Sequence variants of a minibinder against a BrnT family toxin

The target was a BrnT family toxin from unclassified Candidatus Omnitrophota.

Target sequence: MNIHAFDWDEKNENHIAEHGVAIFEVEEAILFSRPFYERSREGRYVAYCVTEEGRYLFIVFVIKGSGRIRVISARDMTEKEKHYYKKRKGMK

Starting binder sequence: GPPRLRFTFENQRREYQKSTGKEISKEEFIEKYRDVMREVLRVAKEGKVPNTVMVQYLGNEVVTKLKEKPAKTQKEFLAAIREAFREVVRKVKQ

Co-folded model of the target and the binder:
């Protein structure tokens, strides 16, 4: 998956801010980390990402077109999600 | 005051082009934006300002700094980002 464009508006920016997540953290995580992606229900996708500063993010999004996404939500991973991520990445 | 400009990859690419007078593709700007992100995250951590607070002001402050001193190079653009960041930290902590 090659993502390089994001649809941002007040609704989704405010929604992720409820979880203490800023736009530039999501962009940094998607653009510069190596996210592990899973397909979810209803045409949604999940990205498991870790920022350069070590923040473990769980990002839900939809694909809007060639390399463009709209972020639906973003939050810190739960402990179970971090464990899953580390196993999938071959980390300890 | 002016409408809020979000601090995003695309908006910063546009500001870079506007200030330098040079077109730059998304692919070419990626590495420049990485440098910007590293600086923003480092200063936010050191300043102990929540990222969600910082993001509310940073986009507009970058425009302000670039109007005061237009950037002609990547190095000057990063300096403008750094100065904008310092100003946001100062305003929030007052």
């Amino acid at each position: 998956m090659n993502i390089h464009a994001f649809d941002w508006d007040e609704k989704n920016e405010n929604h992720i801010a409820e979880h203490g997540v800023a736009i530039f953290e999501v962009e940094e995580a998607i653009l510069f980390s190596r996210p592990f992606y899973e397909r979810s229900r209803e045409g949604r996708y999940v990205a498991y990402c870790v920022t350069e500063e070590g923040r473990y993010l769980f990002i839900v999004f939809v694909i809007k077109g060639s390399g463009r996404i709209r972020v639906i939500s973003a939050r810190d991973m739960t402990e179970k999600e971090k464990h899953y991520y580390k196993k999938r990445k071959g980390m300890k | 005051g002016p409408p809020r400009l979000r601090f995003t990859f695309e908006n910063q690419r546009r500001e870079y082009q506007k200030s330098t007078g040079k077109e730059i593709s998304k692919e070419e700007f990626i590495e420049k934006y990485r440098d910007v992100m590293r600086e923003v995250l480092r200063v936010a951590k050191e300043g102990k300002v929540p990222n969600t607070v910082m993001v509310q002001y940073l986009g507009n402050e970058v425009v302000t700094k670039l109007k005061e001193k237009p950037a002609k190079t990547q190095k000057e653009f990063l300096a403008a980002i750094r100065e904008a960041f310092r100003e946001v930290v100062r305003k929030v902590k007052q």

All structures and outcomes described here were computed, and none was measured.

The first design combined F9I, L41Y and V55I, and its binding was expected to be far weaker than that of the starting design. Binder I9 kept a backbone hydrogen bond to target E27 but lost the phenylalanine's contact with target L31. Binder Y41 stayed against target F24 while trading contacts with target E28 and E53 for hydrogen bonds to target E25 and R55, and binder N51 lost its own bond to that glutamate. Binder I55 touched target E13, whereas the valine had rested on target A22 and F24. No single edit could be blamed, and none was kept.

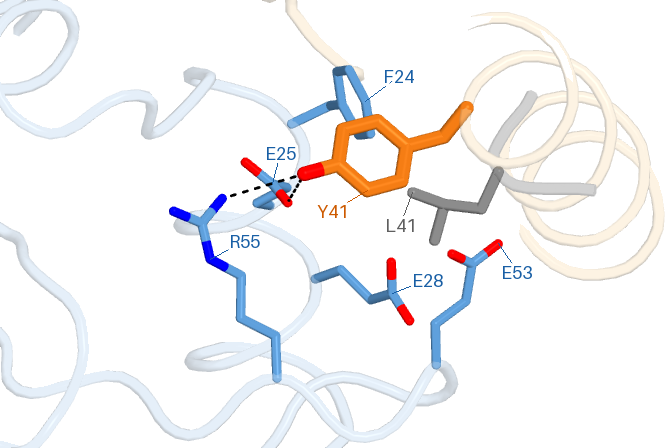
Binder edit L41Y is shown with target F24, E25, E28, E53 and R55, with the old side chain in gray, the new one in orange and target residues in blue. Dashes in these pictures mark polar contacts in a single prediction; the text goes by what most predictions agree on, which may be fewer bonds.

V55Q appeared to help predicted binding greatly. The glutamine retained the valine's contacts with target A22 and F24, added target I23, and hydrogen bonded to the backbone of I23 and F24. Binder R6 also gained packing against target E13 and I23. Target I23 and F24 lay at the start of a helix, where backbone NH groups lack helical partners, so the amide probably satisfied groups that valine could only cover. This became the best design so far.

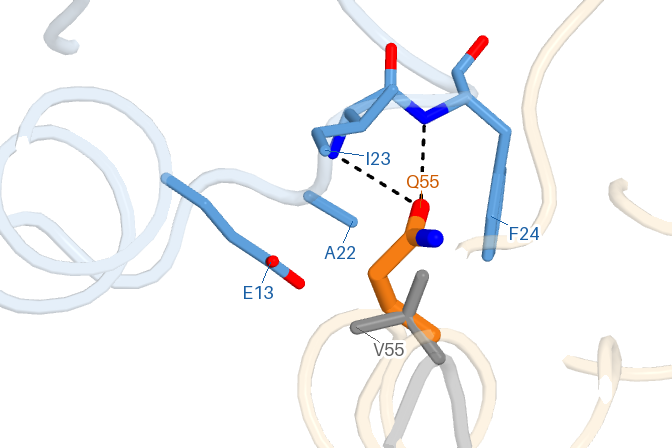
Binder edit V55Q is shown with target E13, A22, I23 and F24.

The main point about R6E was that it weakened the predicted interaction. In the binder's N-terminal loop, R6 had lain against target D9, E13 and I23 and formed a salt bridge with E13. Glutamate gave up these contacts and placed a negative charge near target E13, which suggested repulsion from this acidic patch. The edit was dropped.

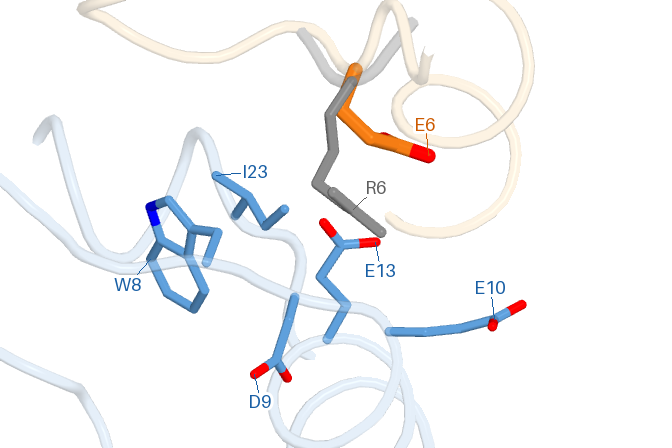
Binder edit R6E is shown with target W8, D9, E10, E13 and I23.

When T8S, M37D and L41R were modeled together, the complex was strongly destabilized. Previously, binder T8 had touched target W8 and I23, while M37 and L41 in the binder's second helix had both met target F24. The variant could not be placed reliably on the target, so its contacts were unknown. Crowding charges around an aromatic ring may have been costly, but the edits were not separated, and all were discarded.

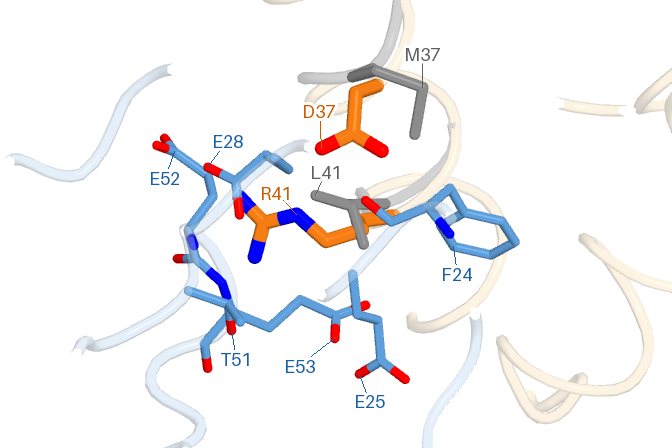
Binder edits L41R and M37D are overlaid on the earlier design's pose, with target F24, E25, E28, T51, E52 and E53.

The next design carried N51D and was predicted to bind much more loosely than the best design so far. N51, in the binder's third helix, had contacted target F24 and E25 and hydrogen bonded to E25. Aspartate kept the packing but lost the bond. Because the side chains are nearly the same shape, the likely cause was the replacement of a hydrogen bond donor with a negative charge beside a carboxylate. Asparagine was retained.

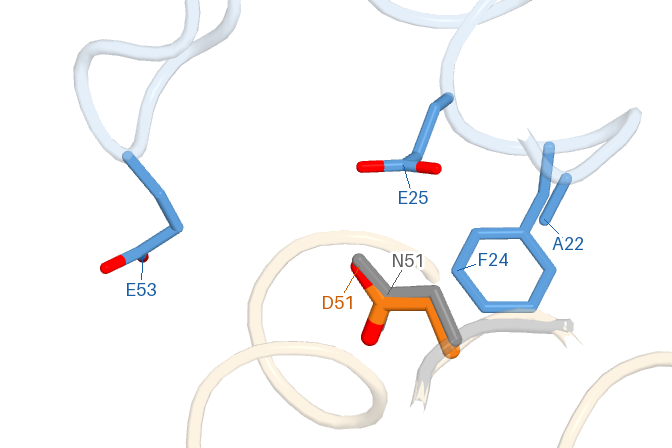
Binder edit N51D is shown with target A22, F24, E25 and E53.

The T8I design was classified as strongly reducing predicted affinity. Threonine in this binder loop had rested against target W8 and I23, and with isoleucine no dependable binding arrangement emerged. Both residues are beta-branched, so the extra bulk or the missing hydroxyl may have mattered, although the contacts did not establish either. The edit was not kept.

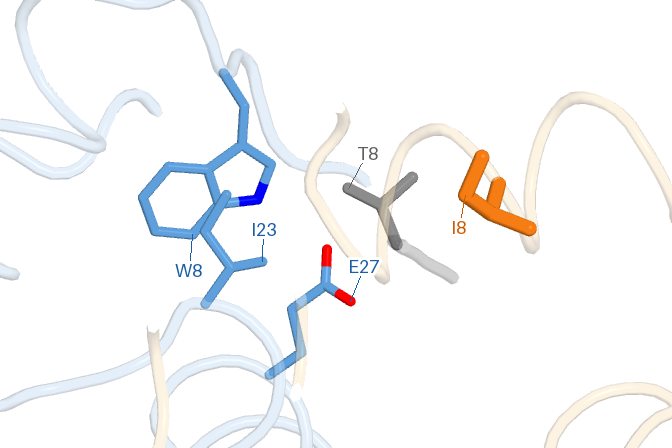
Binder edit T8I is overlaid on the earlier design's pose, with target W8, I23 and E27.

For the Q55M design, binding was expected to be far weaker than for the best design so far. Methionine still reached target A22 and F24, but contact with target I23 and the hydrogen bonds to the target backbone disappeared. As methionine is about as long as glutamine, the result pointed to the amide, more than reach, as the useful feature. Glutamine stayed.

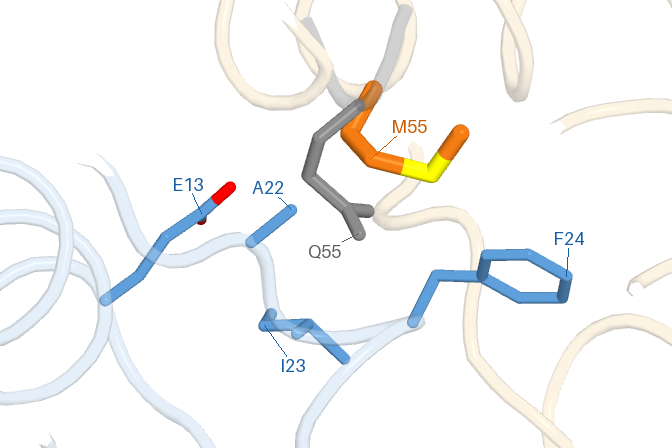
Binder edit Q55M is shown with target E13, A22, I23 and F24.

Together, L5V, F9L and M37I seemed to help predicted binding. Binder position 5 had no persistent target contact before or after. L9, in the binder's first helix, kept the backbone hydrogen bond to target E27 and packed against target F6 in place of L31. Binder I37 preserved the methionine's contact with target F24 and added target E28, which binder L41 ceased to touch. A better fit of the nonpolar side chains was plausible, though credit could not be assigned to one edit. All three were carried forward with V55Q as the best design so far.

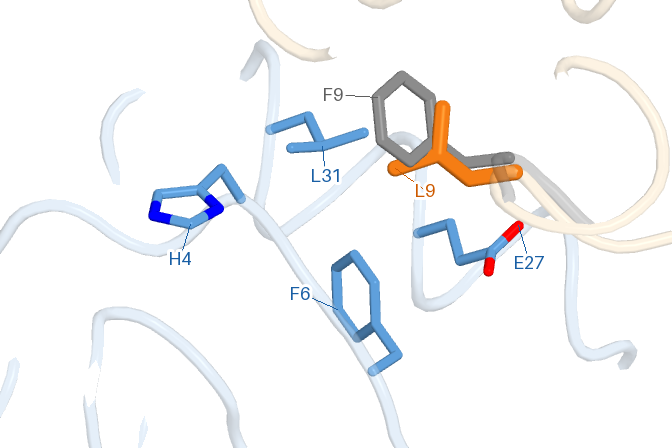
Binder edit F9L is shown with target H4, F6, E27 and L31.

The combined effect of R6Y, T8S and Q55N was to weaken the predicted interaction. Binder Y6 still lay against target D9, E13 and I23, with a hydrogen bond to the backbone of target E10 replacing the salt bridge. Binder S8 only grazed target W8, I23 and E27. Binder N55 bonded to the backbone of target I23 but no longer to that of F24, perhaps because its amide sat on a shorter chain. Any of these changes could have contributed, and none was adopted.

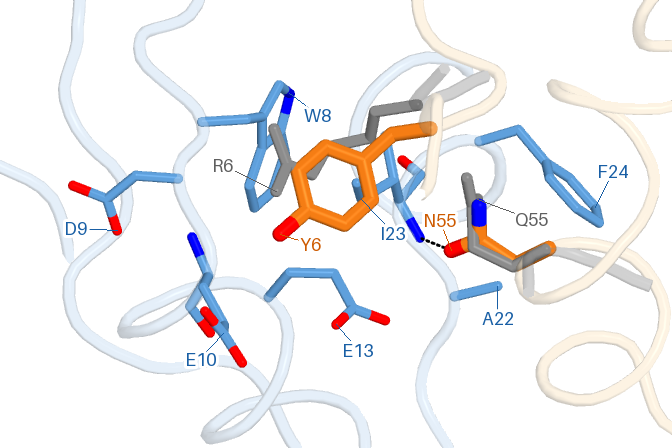
Binder edits Q55N and R6Y are shown with target W8, D9, E10, E13, A22, I23 and F24.

When N51D was modeled on the updated best design so far, the complex was greatly destabilized. The binder's asparagine had again hydrogen bonded to target E25, and this time the aspartate variant had no trustworthy placement. The result was consistent with the charge conflict seen earlier, and the edit was set aside.

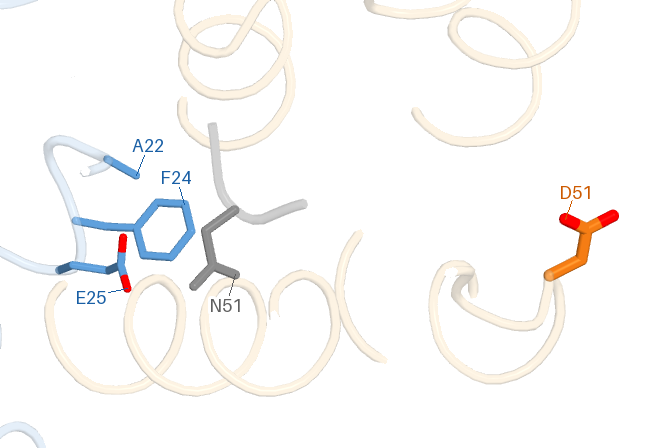
Binder edit N51D is overlaid on the earlier design's pose, with target A22, F24 and E25.

R6L was evaluated next, and the design was predicted to bind about as tightly as the best design so far. Leucine packed against target W8 and D9 and lost the salt bridge to target E13, while binder R4 gained one to target E10. The arginine at binder position 6 thus seemed replaceable, and the earlier cost of glutamate probably reflected repulsion or lost packing more than the missing bridge. With no clear gain, R6 was kept.

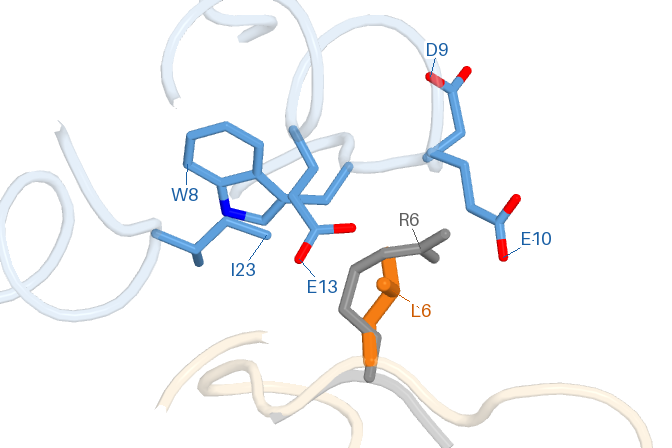
Binder edit R6L is shown with target W8, D9, E10, E13 and I23.

A design with R6L, L9F and N51D was classified as sharply lowering predicted affinity. Its position on the target was too uncertain to assign contacts. R6L alone had been neutral, and L9F restored the starting residue where leucine had touched target F6. N51D had been very damaging on its own, making a conflict with target E25 the likeliest explanation. These edits were rejected.

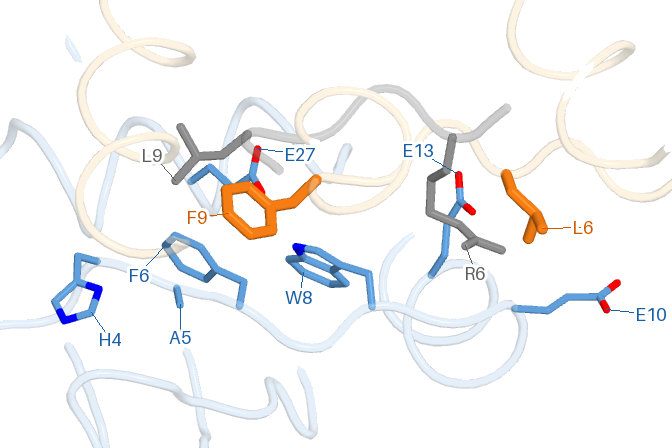
Binder edits R6L and L9F are overlaid on the earlier design's pose, with target H4, A5, F6, W8, E10, E13 and E27.

With K26R, V40F and Q55D, binding was expected to be much weaker than for the best design so far. Binder R26, like the lysine, left a positive charge near target R68, and binder F40, like the valine, touched target F24. Binder D55 kept a hydrogen bond to the backbone of target I23, but lost its hold on F24 and brought a negative charge close to target E13. That change was the most suggestive, although it was not isolated. None of the edits was retained.

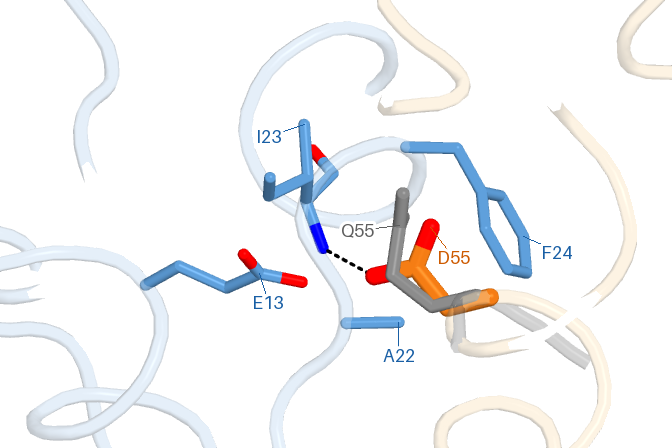
Binder edit Q55D is shown with target E13, A22, I23 and F24.

T8E appeared to hurt predicted binding severely. No reliable complex was obtained, leaving the cause uncertain. A longer, charged side chain may have fitted poorly where the threonine had met target W8 and I23. Since isoleucine had also fared badly, limited room was one explanation that covered both edits. Threonine remained.

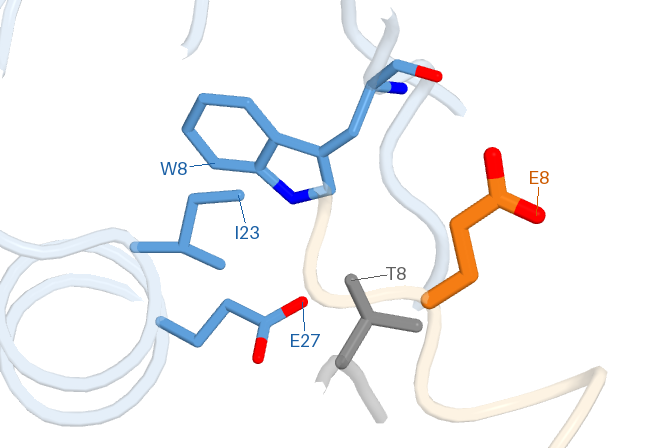
Binder edit T8E is overlaid on the earlier design's pose, with target W8, I23 and E27.

The point to note about L41N was that it left the predicted interaction about as strong as before. Leucine had contacted target F24 and E53. Asparagine lost the contact with F24, stayed against E53, and hydrogen bonded to target E28 and E53. Polar contacts apparently offset the lost nonpolar packing at this boundary between the aromatic ring and its acidic neighbors. The best design so far was unchanged.

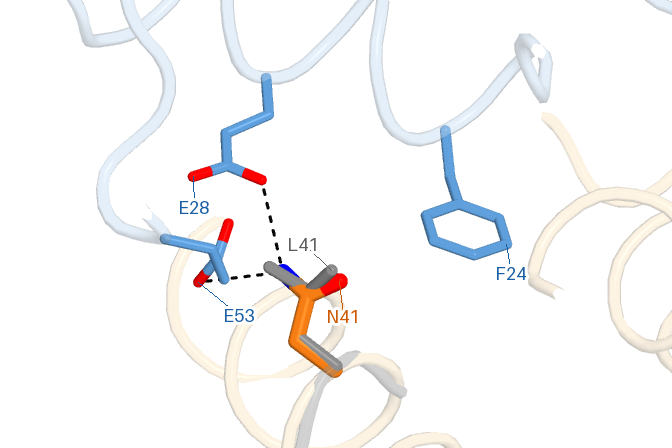
Binder edit L41N is shown with target F24, E28 and E53.

When Q55E was modeled, the complex was markedly destabilized. Glutamate still contacted target A22, I23 and F24 and bonded to the backbone of I23, but the bond to F24 was gone. Binder R6 also lost packing against target D9 and I23, as did binder T8 against target W8. With the shape nearly unchanged, the large loss suggested that a carboxylate could not stand in for the neutral amide on this acidic surface. The edit was dropped.

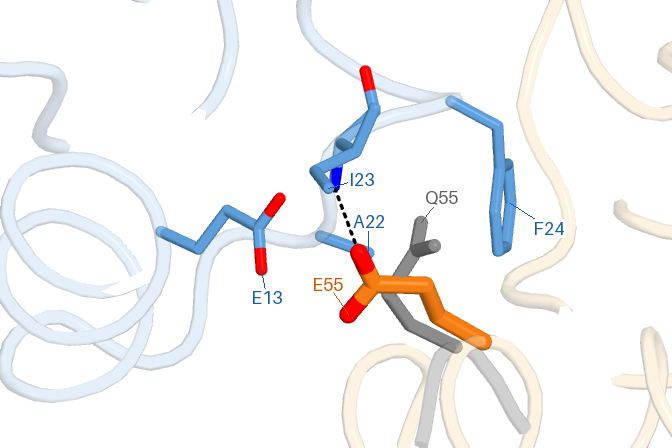
Binder edit Q55E is shown with target E13, A22, I23 and F24.

The R4A design was predicted to bind about as tightly as the best design so far. Alanine removed this loop residue's salt bridge to target E13 and made no lasting contact of its own. Elsewhere, binder L58 gained contact with target F24, and binder T52 lost target A17. The bridge seemed dispensable, possibly because binder R6 also paired with target E13. The edit was not carried forward.

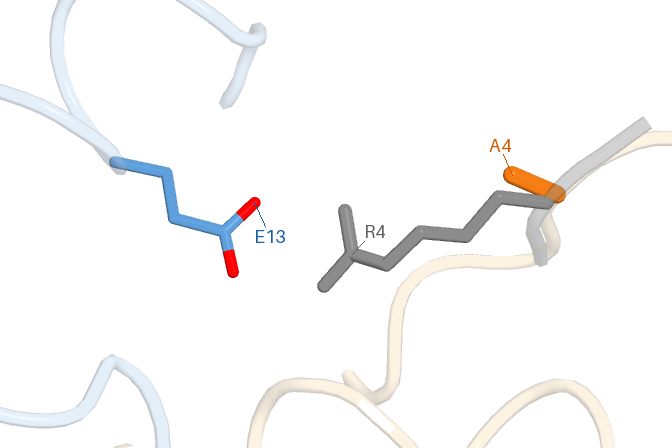
Binder edit R4A is shown with target E13.

The best design overall carried L5V, F9L, M37I and V55Q, and its predicted binding ranked far above that of the starting design, with a confidently modeled interface.

Final binder sequence: GPPRVRFTLENQRREYQKSTGKEISKEEFIEKYRDVIREVLRVAKEGKVPNTVMQQYLGNEVVTKLKEKPAKTQKEFLAAIREAFREVVRKVKQ

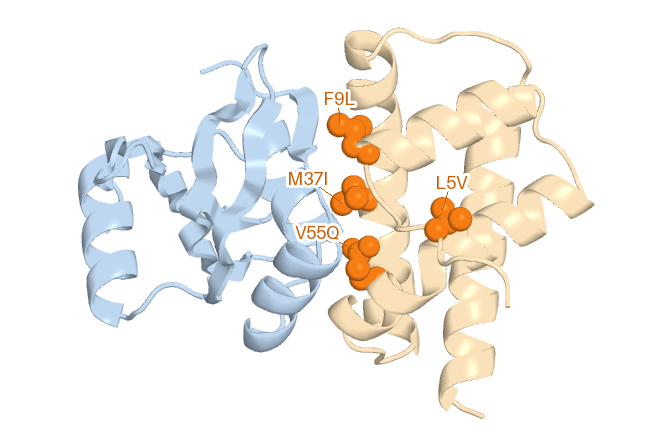
The whole final complex is shown with the target in pale blue, the binder in pale orange and the side chains that differ from the start as orange spheres.

Overall, the predictions favored a binder that surrounded target F24 with largely nonpolar side chains and offered neutral amides to the polar groups beside it. The clearest preferences were for glutamine at binder position 55, bonding to the backbone of target I23 and F24, asparagine at 51, bonding to target E25, and threonine at 8, against target W8 and I23. Binder F7, I37, V40, L41 and M54 supplied packing around target F24. Leucine at binder position 9 and isoleucine at 37 were favored as part of a group of edits. Binder positions 4, 6 and 41 were more permissive, individually accepting alanine, leucine and asparagine, respectively. The predictions argued against acidic residues at binder positions 6, 8, 51 and 55, against the larger side chains tried at 8, and against nonpolar replacements for the amide at 55.